# Designing a minibinder against a tail fiber assembly protein

How do you grip a surface that mixes exposed strand backbone, hydrophobic side chains and polar loops? A binder has to cover the greasy parts while replacing the hydrogen bonds that polar groups made with water. That was the problem posed by this site on a tail fiber assembly protein from Enterobacteriaceae.

Target sequence, possibly one domain of the protein: MNASYAVIENGMVVNVIVWDGEAEFTVPDNQQLIDISDISEHPGIGWGYSDGVFTAPLPPERSHDELVADAEQKKQSLIDAAMANISVIQLKLQAGRKLTQEETTRLNVVLDYIEAVTATDTSIAPDIEWPDEPCFAE

Starting 93-residue binder: SKKRKYELAVRKYFEELLKNYDDDSPVFINVILRFYDKDGEEQYLHAEGIEAKKKFSAKELEKLSDRLSEFLIKDFGVKEENIKSVTLVQILQ

This is the structural model for those sequences.
Amino acid sequence: MNASYAVIENGMVVNVIVWDGEAEFTVPDNQQLIDISDISEHPGIGWGYSDGVFTAPLPPERSHDELVADAEQKKQSLIDAAMANISVIQLKLQAGRKLTQEETTRLNVVLDYIEAVTATDTSIAPDIEWPDEPCFAE
Amino acid sequence: SKKRKYELAVRKYFEELLKNYDDDSPVFINVILRFYDKDGEEQYLHAEGIEAKKKFSAKELEKLSDRLSEFLIKDFGVKEENIKSVTLVQILQ
Repeated sequence: MNASYAVIENGMVVNVIVWDGEAEFTVPDNQQLIDISDISEHPGIGWGYSDGVFTAPLPPERSHDELVADAEQKKQSLIDAAMANISVIQLKLQAGRKLTQEETTRLNVVLDYIEAVTATDTSIAPDIEWPDEPCFAE
Repeated sequence: SKKRKYELAVRKYFEELLKNYDDDSPVFINVILRFYDKDGEEQYLHAEGIEAKKKFSAKELEKLSDRLSEFLIKDFGVKEENIKSVTLVQILQ
């Protein structure tokens, strides 16, 4: 019995509600309620509406500088996670302790990964191919 | 009153439910419920002005309405067939 409704004002979706079609509440005279329960892509606030048709708004454009900045943030995040993975190994080396064979292999895999991530060109965002994460991320 | 007790319980439950959403865009939600309680008495409840930390999509509102129906069944002992309406109205600025 309950259905999702789009609230239309001046050809635009300004709200969404859940309503049974019977419960009383105030609806301004300049608004129209359209049942959207059967629409596979539910319209949202900001969508256009005309003659029974909902039209999605265009997504905001993002500048190249913003895309590059996002890529630089991802690069740093990947490096930080990799460094955290080997943090105990780093402490062992600083203390002059020997690494096991497993620890040495893991260190070299992580260092190779960090080098590849560091060398990744972010100026070509958003079409960036990041190095594959090592299994240690599991 | 019995109505006031129900309204406070619904408000408290829904406030706790909405704490799991964290966003920069505060809105308010009005909840309107119509059901017959476990004593057979018709209840028409308004829990208005509940702060939400985000605007909800239609699908999210449907899920919240389902959660309210579950709450009525489990916590108020209301039979599913006695839930007559669950209405959620977002109050946008």

Nobody measured binding here; all structures and outcomes were computed. Each design was built on the current lead, meaning the best one up to that point. Residues belong to the binder unless marked as the target's.

## Strand 3 and helix 2

In the starting model, the binder's strand 3 paired with a target strand, with helix 2 packed alongside. The first swap was V86N, in strand 3, where valine made a backbone hydrogen bond to target N2. Predicted affinity improved over the start, and this became the current lead. Asparagine kept that bond, while I32 gained packing on target A23 and E62 lost its packing on target S4. Nothing at position 86 itself explained the gain.

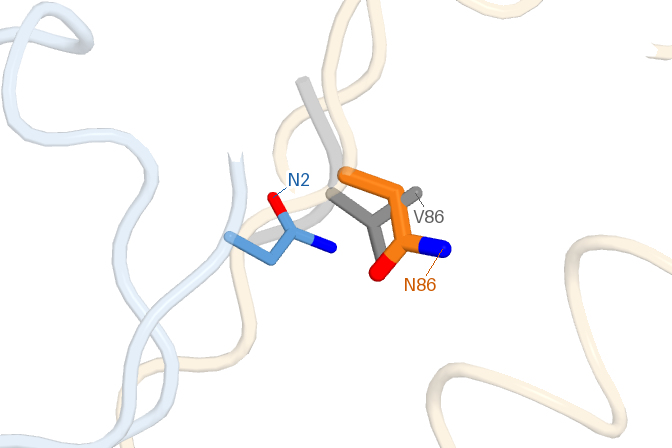
V86N beside target N2, with the old side chain gray, the new one orange and target residues blue. In every panel, a dashed line is a polar contact in that particular model; the description keeps to bonds found in a majority of the models.

K59R changed a helix 2 lysine that rested against target H42. The computed binding call was essentially unchanged, so lysine stayed. Arginine kept the packing and added a hydrogen bond to the histidine, which perhaps only replaced one with water.

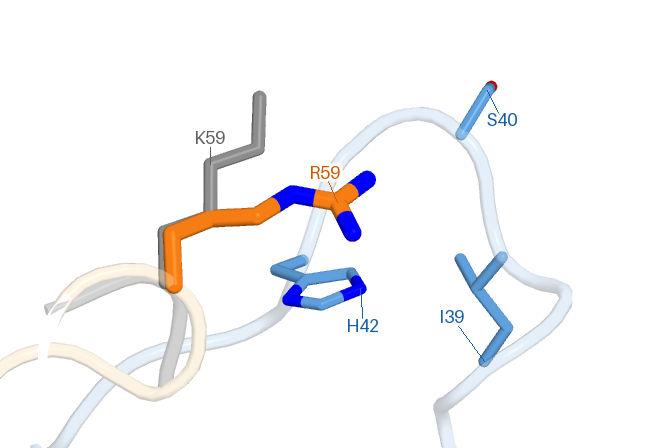
K59R with target I39, S40 and H42.

The next design combined R34E in strand 1, F56M in a loop and A58F in helix 2. R34 had grazed target E22, F56 had brushed target V16, and A58 had sat against target H42. Set against the current lead, the variant was a far weaker predicted binder and was dropped. It could not be placed reliably on the target. Charge repulsion at 34 or crowding at 58 could have contributed, but the swaps were not separated.

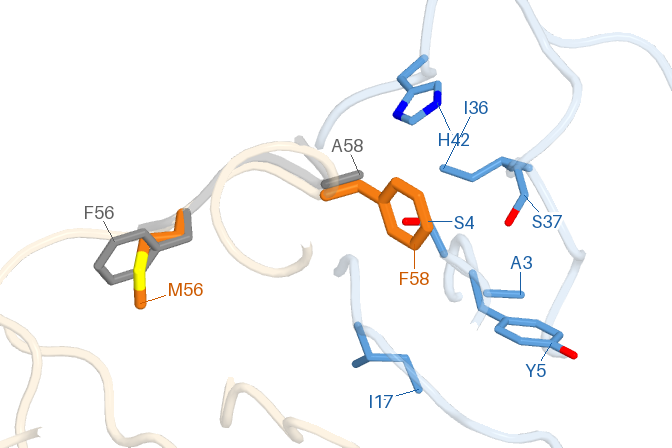
A58F and F56M laid onto the earlier design's pose, with target residues including S4, I17, I36 and H42.

## The sheet, the helix and the nearby loop

Q43F replaced a strand 2 glutamine that had no consistent contact with the target. The modelled interface was plausibly less stable, and glutamine was retained. Phenylalanine found no steady partner either, so the contacts left this decline unexplained.

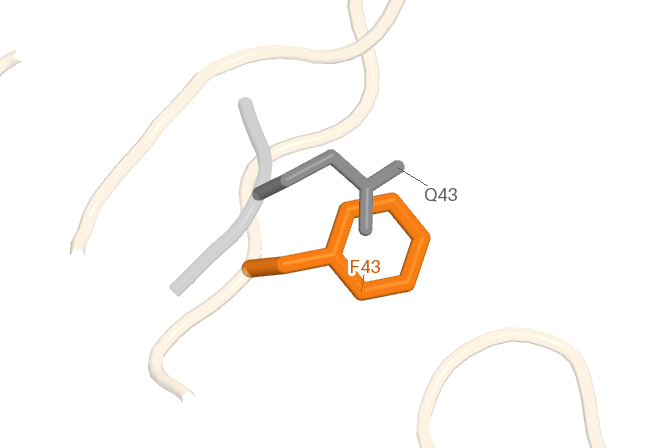
Q43F, with no target residue near enough to draw.

E62M in helix 2 came together with S85G and the reversion N86V in strand 3. E62 had hydrogen-bonded to target S4, S85 had bonded to and leaned on target D20, and the N86 backbone had bonded to target N2. Predicted binding went up, and all three swaps were carried forward.

M62 now lay against target A3 and V18, G85 only skimmed target N2 and D20, and V86 kept the backbone bond. Meanwhile, R34 formed a salt bridge with target D20 and packed against target E22, and T87 gained a hydrogen bond to target D20. Methionine likely suited the nonpolar patch better than glutamate, and glycine may have cleared room around the aspartate, although no single swap could be credited.

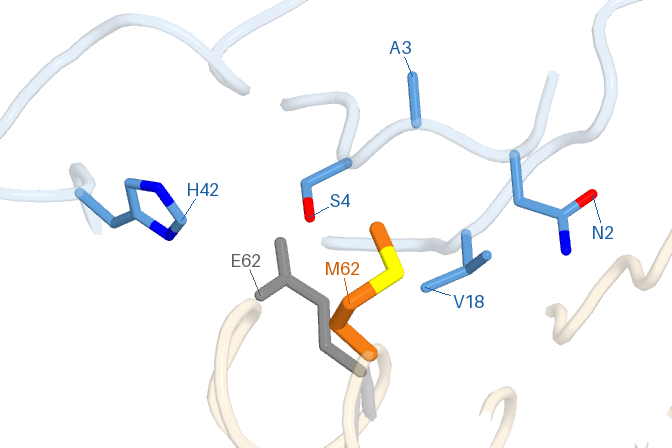
E62M among target N2, A3, S4, V18 and H42.

F56Q altered the loop residue that brushed target V16. By prediction, the variant probably bound about as strongly as the current lead, and it was not kept. Glutamine made the same glancing contact, while R34 gained a salt bridge to target E22 and A58 settled against target V16. The aromatic ring apparently contributed little.

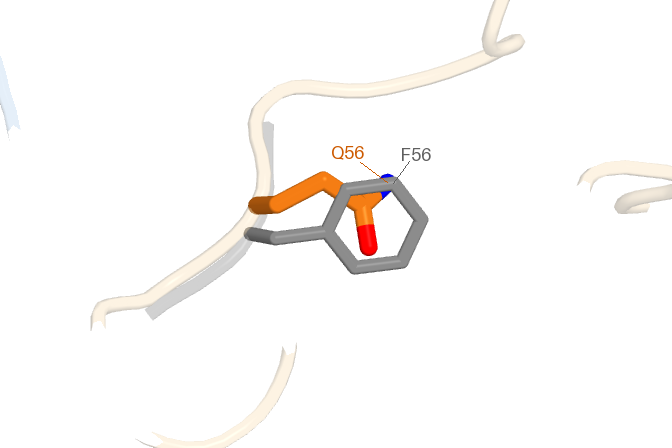
F56Q, with no target residue within drawing range.

## Along the target's strand and acidic loop

G85A added a methyl group where strand 3 skimmed target N2 and D20. Predicted affinity declined sharply, so glycine stayed. Alanine pressed against target D20, and T87 lost its hydrogen bonds to that residue's side chain and backbone. R34 traded its packing on target E22 for a salt bridge. The likely reading was that even a methyl crowded this polar network.

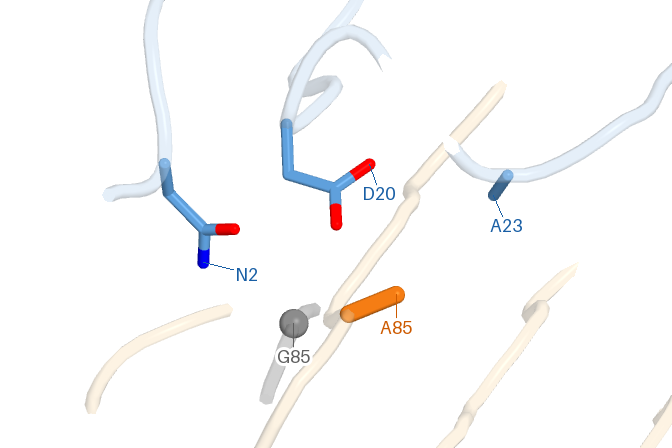
G85A with target N2, D20 and A23.

I32N changed the strand 1 isoleucine that lay against target A23. The computed call was weakened binding, and the swap was discarded. Asparagine still reached target A23, but T87 lost its packing on target F25. A polar amide was probably a poorer neighbour for these nonpolar side chains.

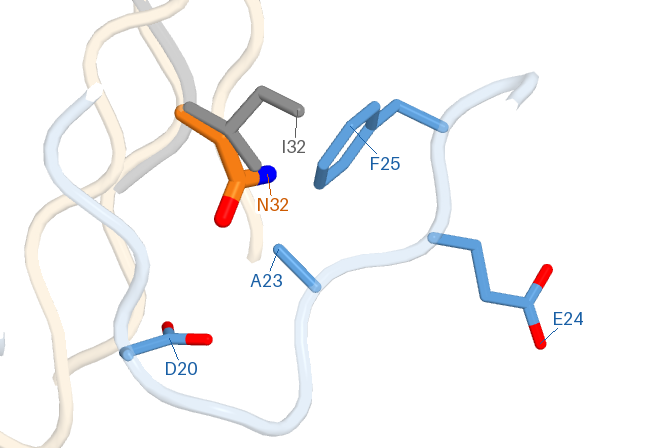
I32N near target D20, A23, E24 and F25.

A58L and L61I in helix 2 were combined with T87K in strand 3. A58 had lightly touched target S4, V16, I36 and H42, and L61 had covered target V16 and I17. T87 had nestled against target W19 and F25 while bonding to target D20. Compared with the current lead, this was a much weaker binder in the prediction and was set aside. No dependable bound arrangement emerged. A long, charged lysine seemed ill suited to threonine's double role, but the helix swaps could also have spoiled the fit.

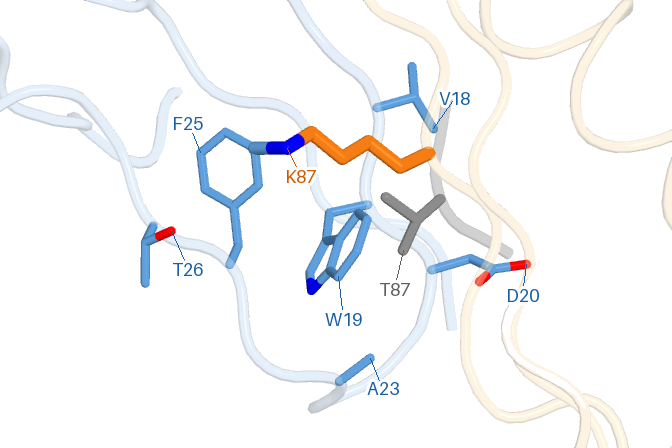
T87K with target residues including W19, D20 and F25.

I32W put a large aromatic group where isoleucine met target A23. The modelled interface was plausibly as stable as before, and isoleucine remained. Tryptophan reached both target A23 and F25, but Y44 lost its hydrogen bond to the backbone of target E24. Gain and loss may have cancelled. Together with I32N, this suggested that nonpolar character mattered more than size here.

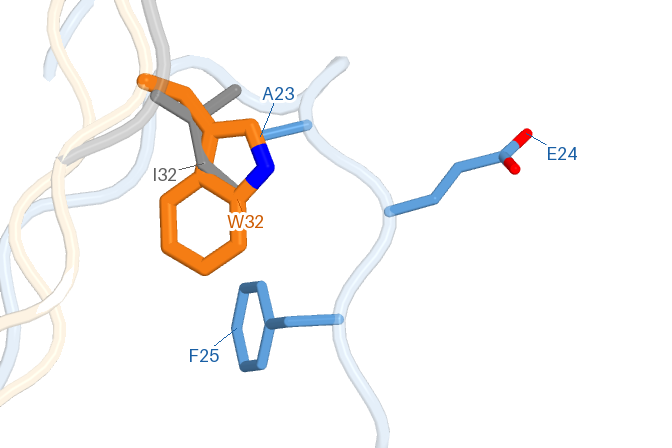
I32W beside target A23, E24 and F25.

L88F changed the strand 3 residue whose backbone paired with that of target V18. Expected binding stayed put, and so did the current lead. Phenylalanine preserved the pairing and added packing on target V18, while M62 lost its packing on target A3. The backbone bond, which either residue could supply, was probably this position's main job.

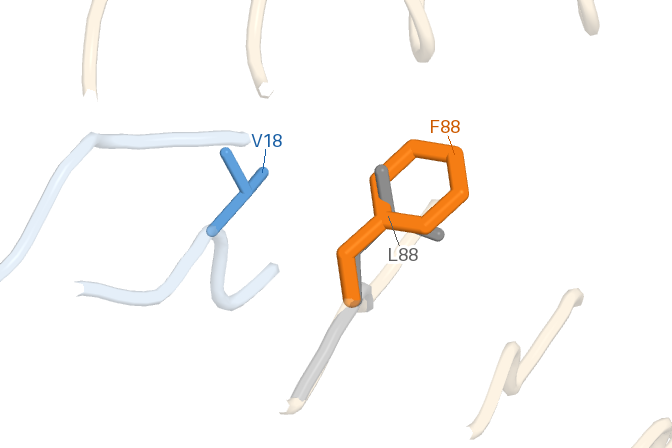
L88F next to target V18.

## The rim, strand 1 and the end of strand 3

K55I replaced a loop lysine that just reached target I45. The variant was predicted to bind more strongly and became the current lead. Isoleucine still only grazed target I45, and T87 lost its bond to the side chain of target D20 while keeping the one to its backbone. A nonpolar neighbour may have suited target I45, but the contacts did not really account for the gain.

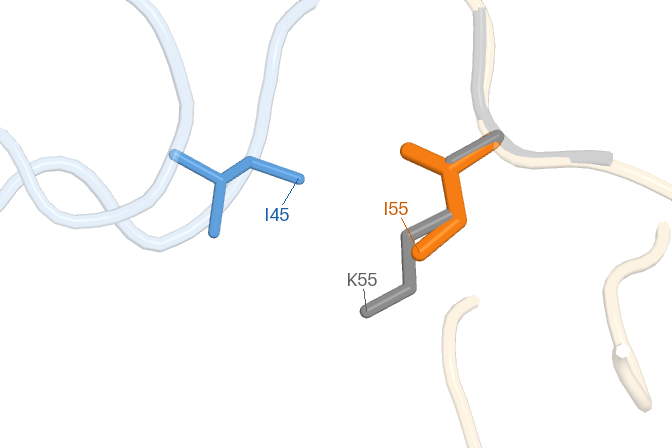
K55I alongside target I45.

R34F, Y44K and Q90R spanned strands 1, 2 and 3. R34 had formed a salt bridge with target D20 and rested on target E22, and Y44 had bonded to the backbone of target E24. Q90 had hydrogen-bonded to target N15 and the backbone of target V16. Computed affinity fell far below that of the current lead, and the design was rejected. The model found no convincing placement. Disturbing several polar anchors at once was a likely cause, with each swap's share unknown.

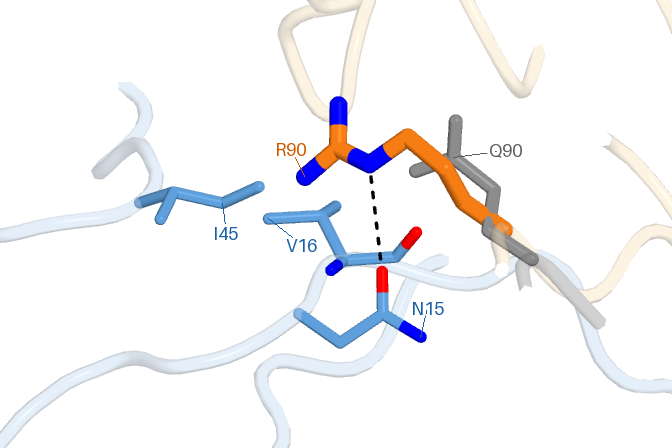
Q90R with target N15, V16 and I45.

R34D, on its own, reversed the charge of the arginine that engaged target D20 and E22. The predicted call was greatly weakened binding, so arginine was kept. The variant had no trustworthy docked position. Aspartate presumably both removed the salt bridge and repelled the acidic loop, a reading that also fitted the earlier design containing R34E.

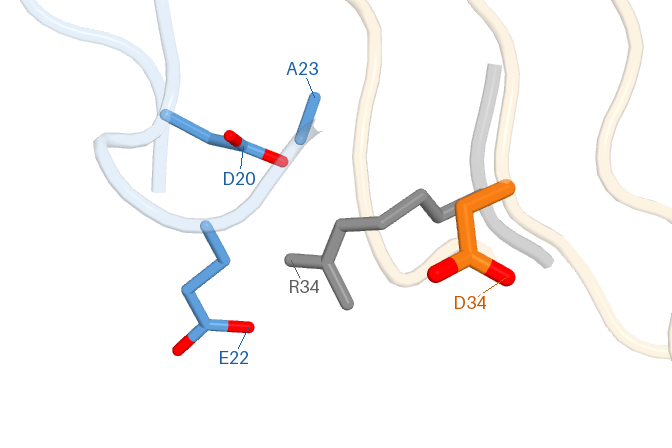
R34D near target D20, E22 and A23.

K59D reversed the charge of the helix 2 lysine lying against target H42. Set against the current lead, it was a roughly equivalent predicted binder and was not adopted. Aspartate exchanged the packing for a hydrogen bond to the histidine. Since lysine, arginine and aspartate all fared alike, charge seemed unimportant here.

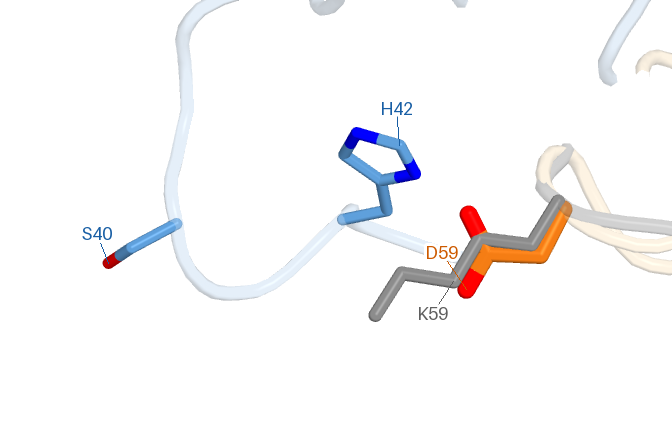
K59D with target S40 and H42.

I32W and R34Q in strand 1 were joined by Q90D in strand 3. I32 had contacted target A23, R34 had engaged target D20 and E22, and Q90 had bonded to target N15 and V16. The predicted interface was plausibly far less stable, and the current lead stood. The binding geometry was too uncertain to read contacts from. Because I32W alone had been neutral on an earlier lead, suspicion fell on R34Q, Q90D or both.

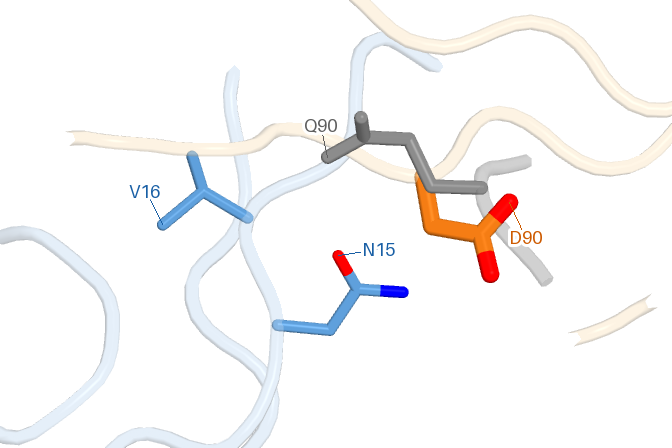
Q90D beside target N15 and V16.

## The whole interface

The best design overall carried K55I, E62M and S85G, with position 86 back at valine. Its predicted binding was far better than that of the start, and its interface was modelled with confidence.

Final sequence: SKKRKYELAVRKYFEELLKNYDDDSPVFINVILRFYDKDGEEQYLHAEGIEAKKIFSAKELMKLSDRLSEFLIKDFGVKEENIKGVTLVQILQ

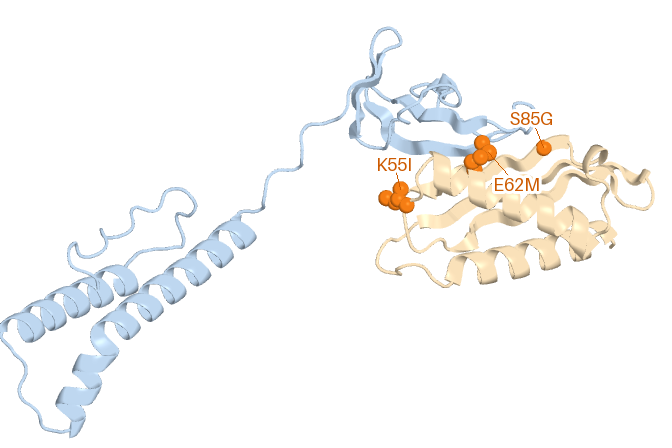
The final complex, with the target pale blue, the binder pale orange and side chains that differ from the start as orange spheres.

The predictions favored a binder anchored by strand 3, with backbone bonds from V86 and L88 to target N2 and V18, and a glutamine at 90 bonding to target N15 and V16. Nonpolar side chains flanked that pairing: L61 on target V16 and I17, M62 on target A3 and V18, V89 on target F25, and I32 on target A23. Isoleucine was preferred over lysine at 55, for unclear reasons.

At the target's acidic loop, the favored arrangement was arginine at 34 for the salt bridge to target D20, glycine at 85 apparently leaving room, and threonine at 87 against target W19 and F25. Positions 56, 59 and 88 tolerated the single swaps tried without benefiting from them. The predictions argued against an acid at 34, alanine at 85, asparagine at 32 and phenylalanine at 43. Swaps at 44, 58, 61, 87 and 90 also looked risky, though they were only tried in combinations.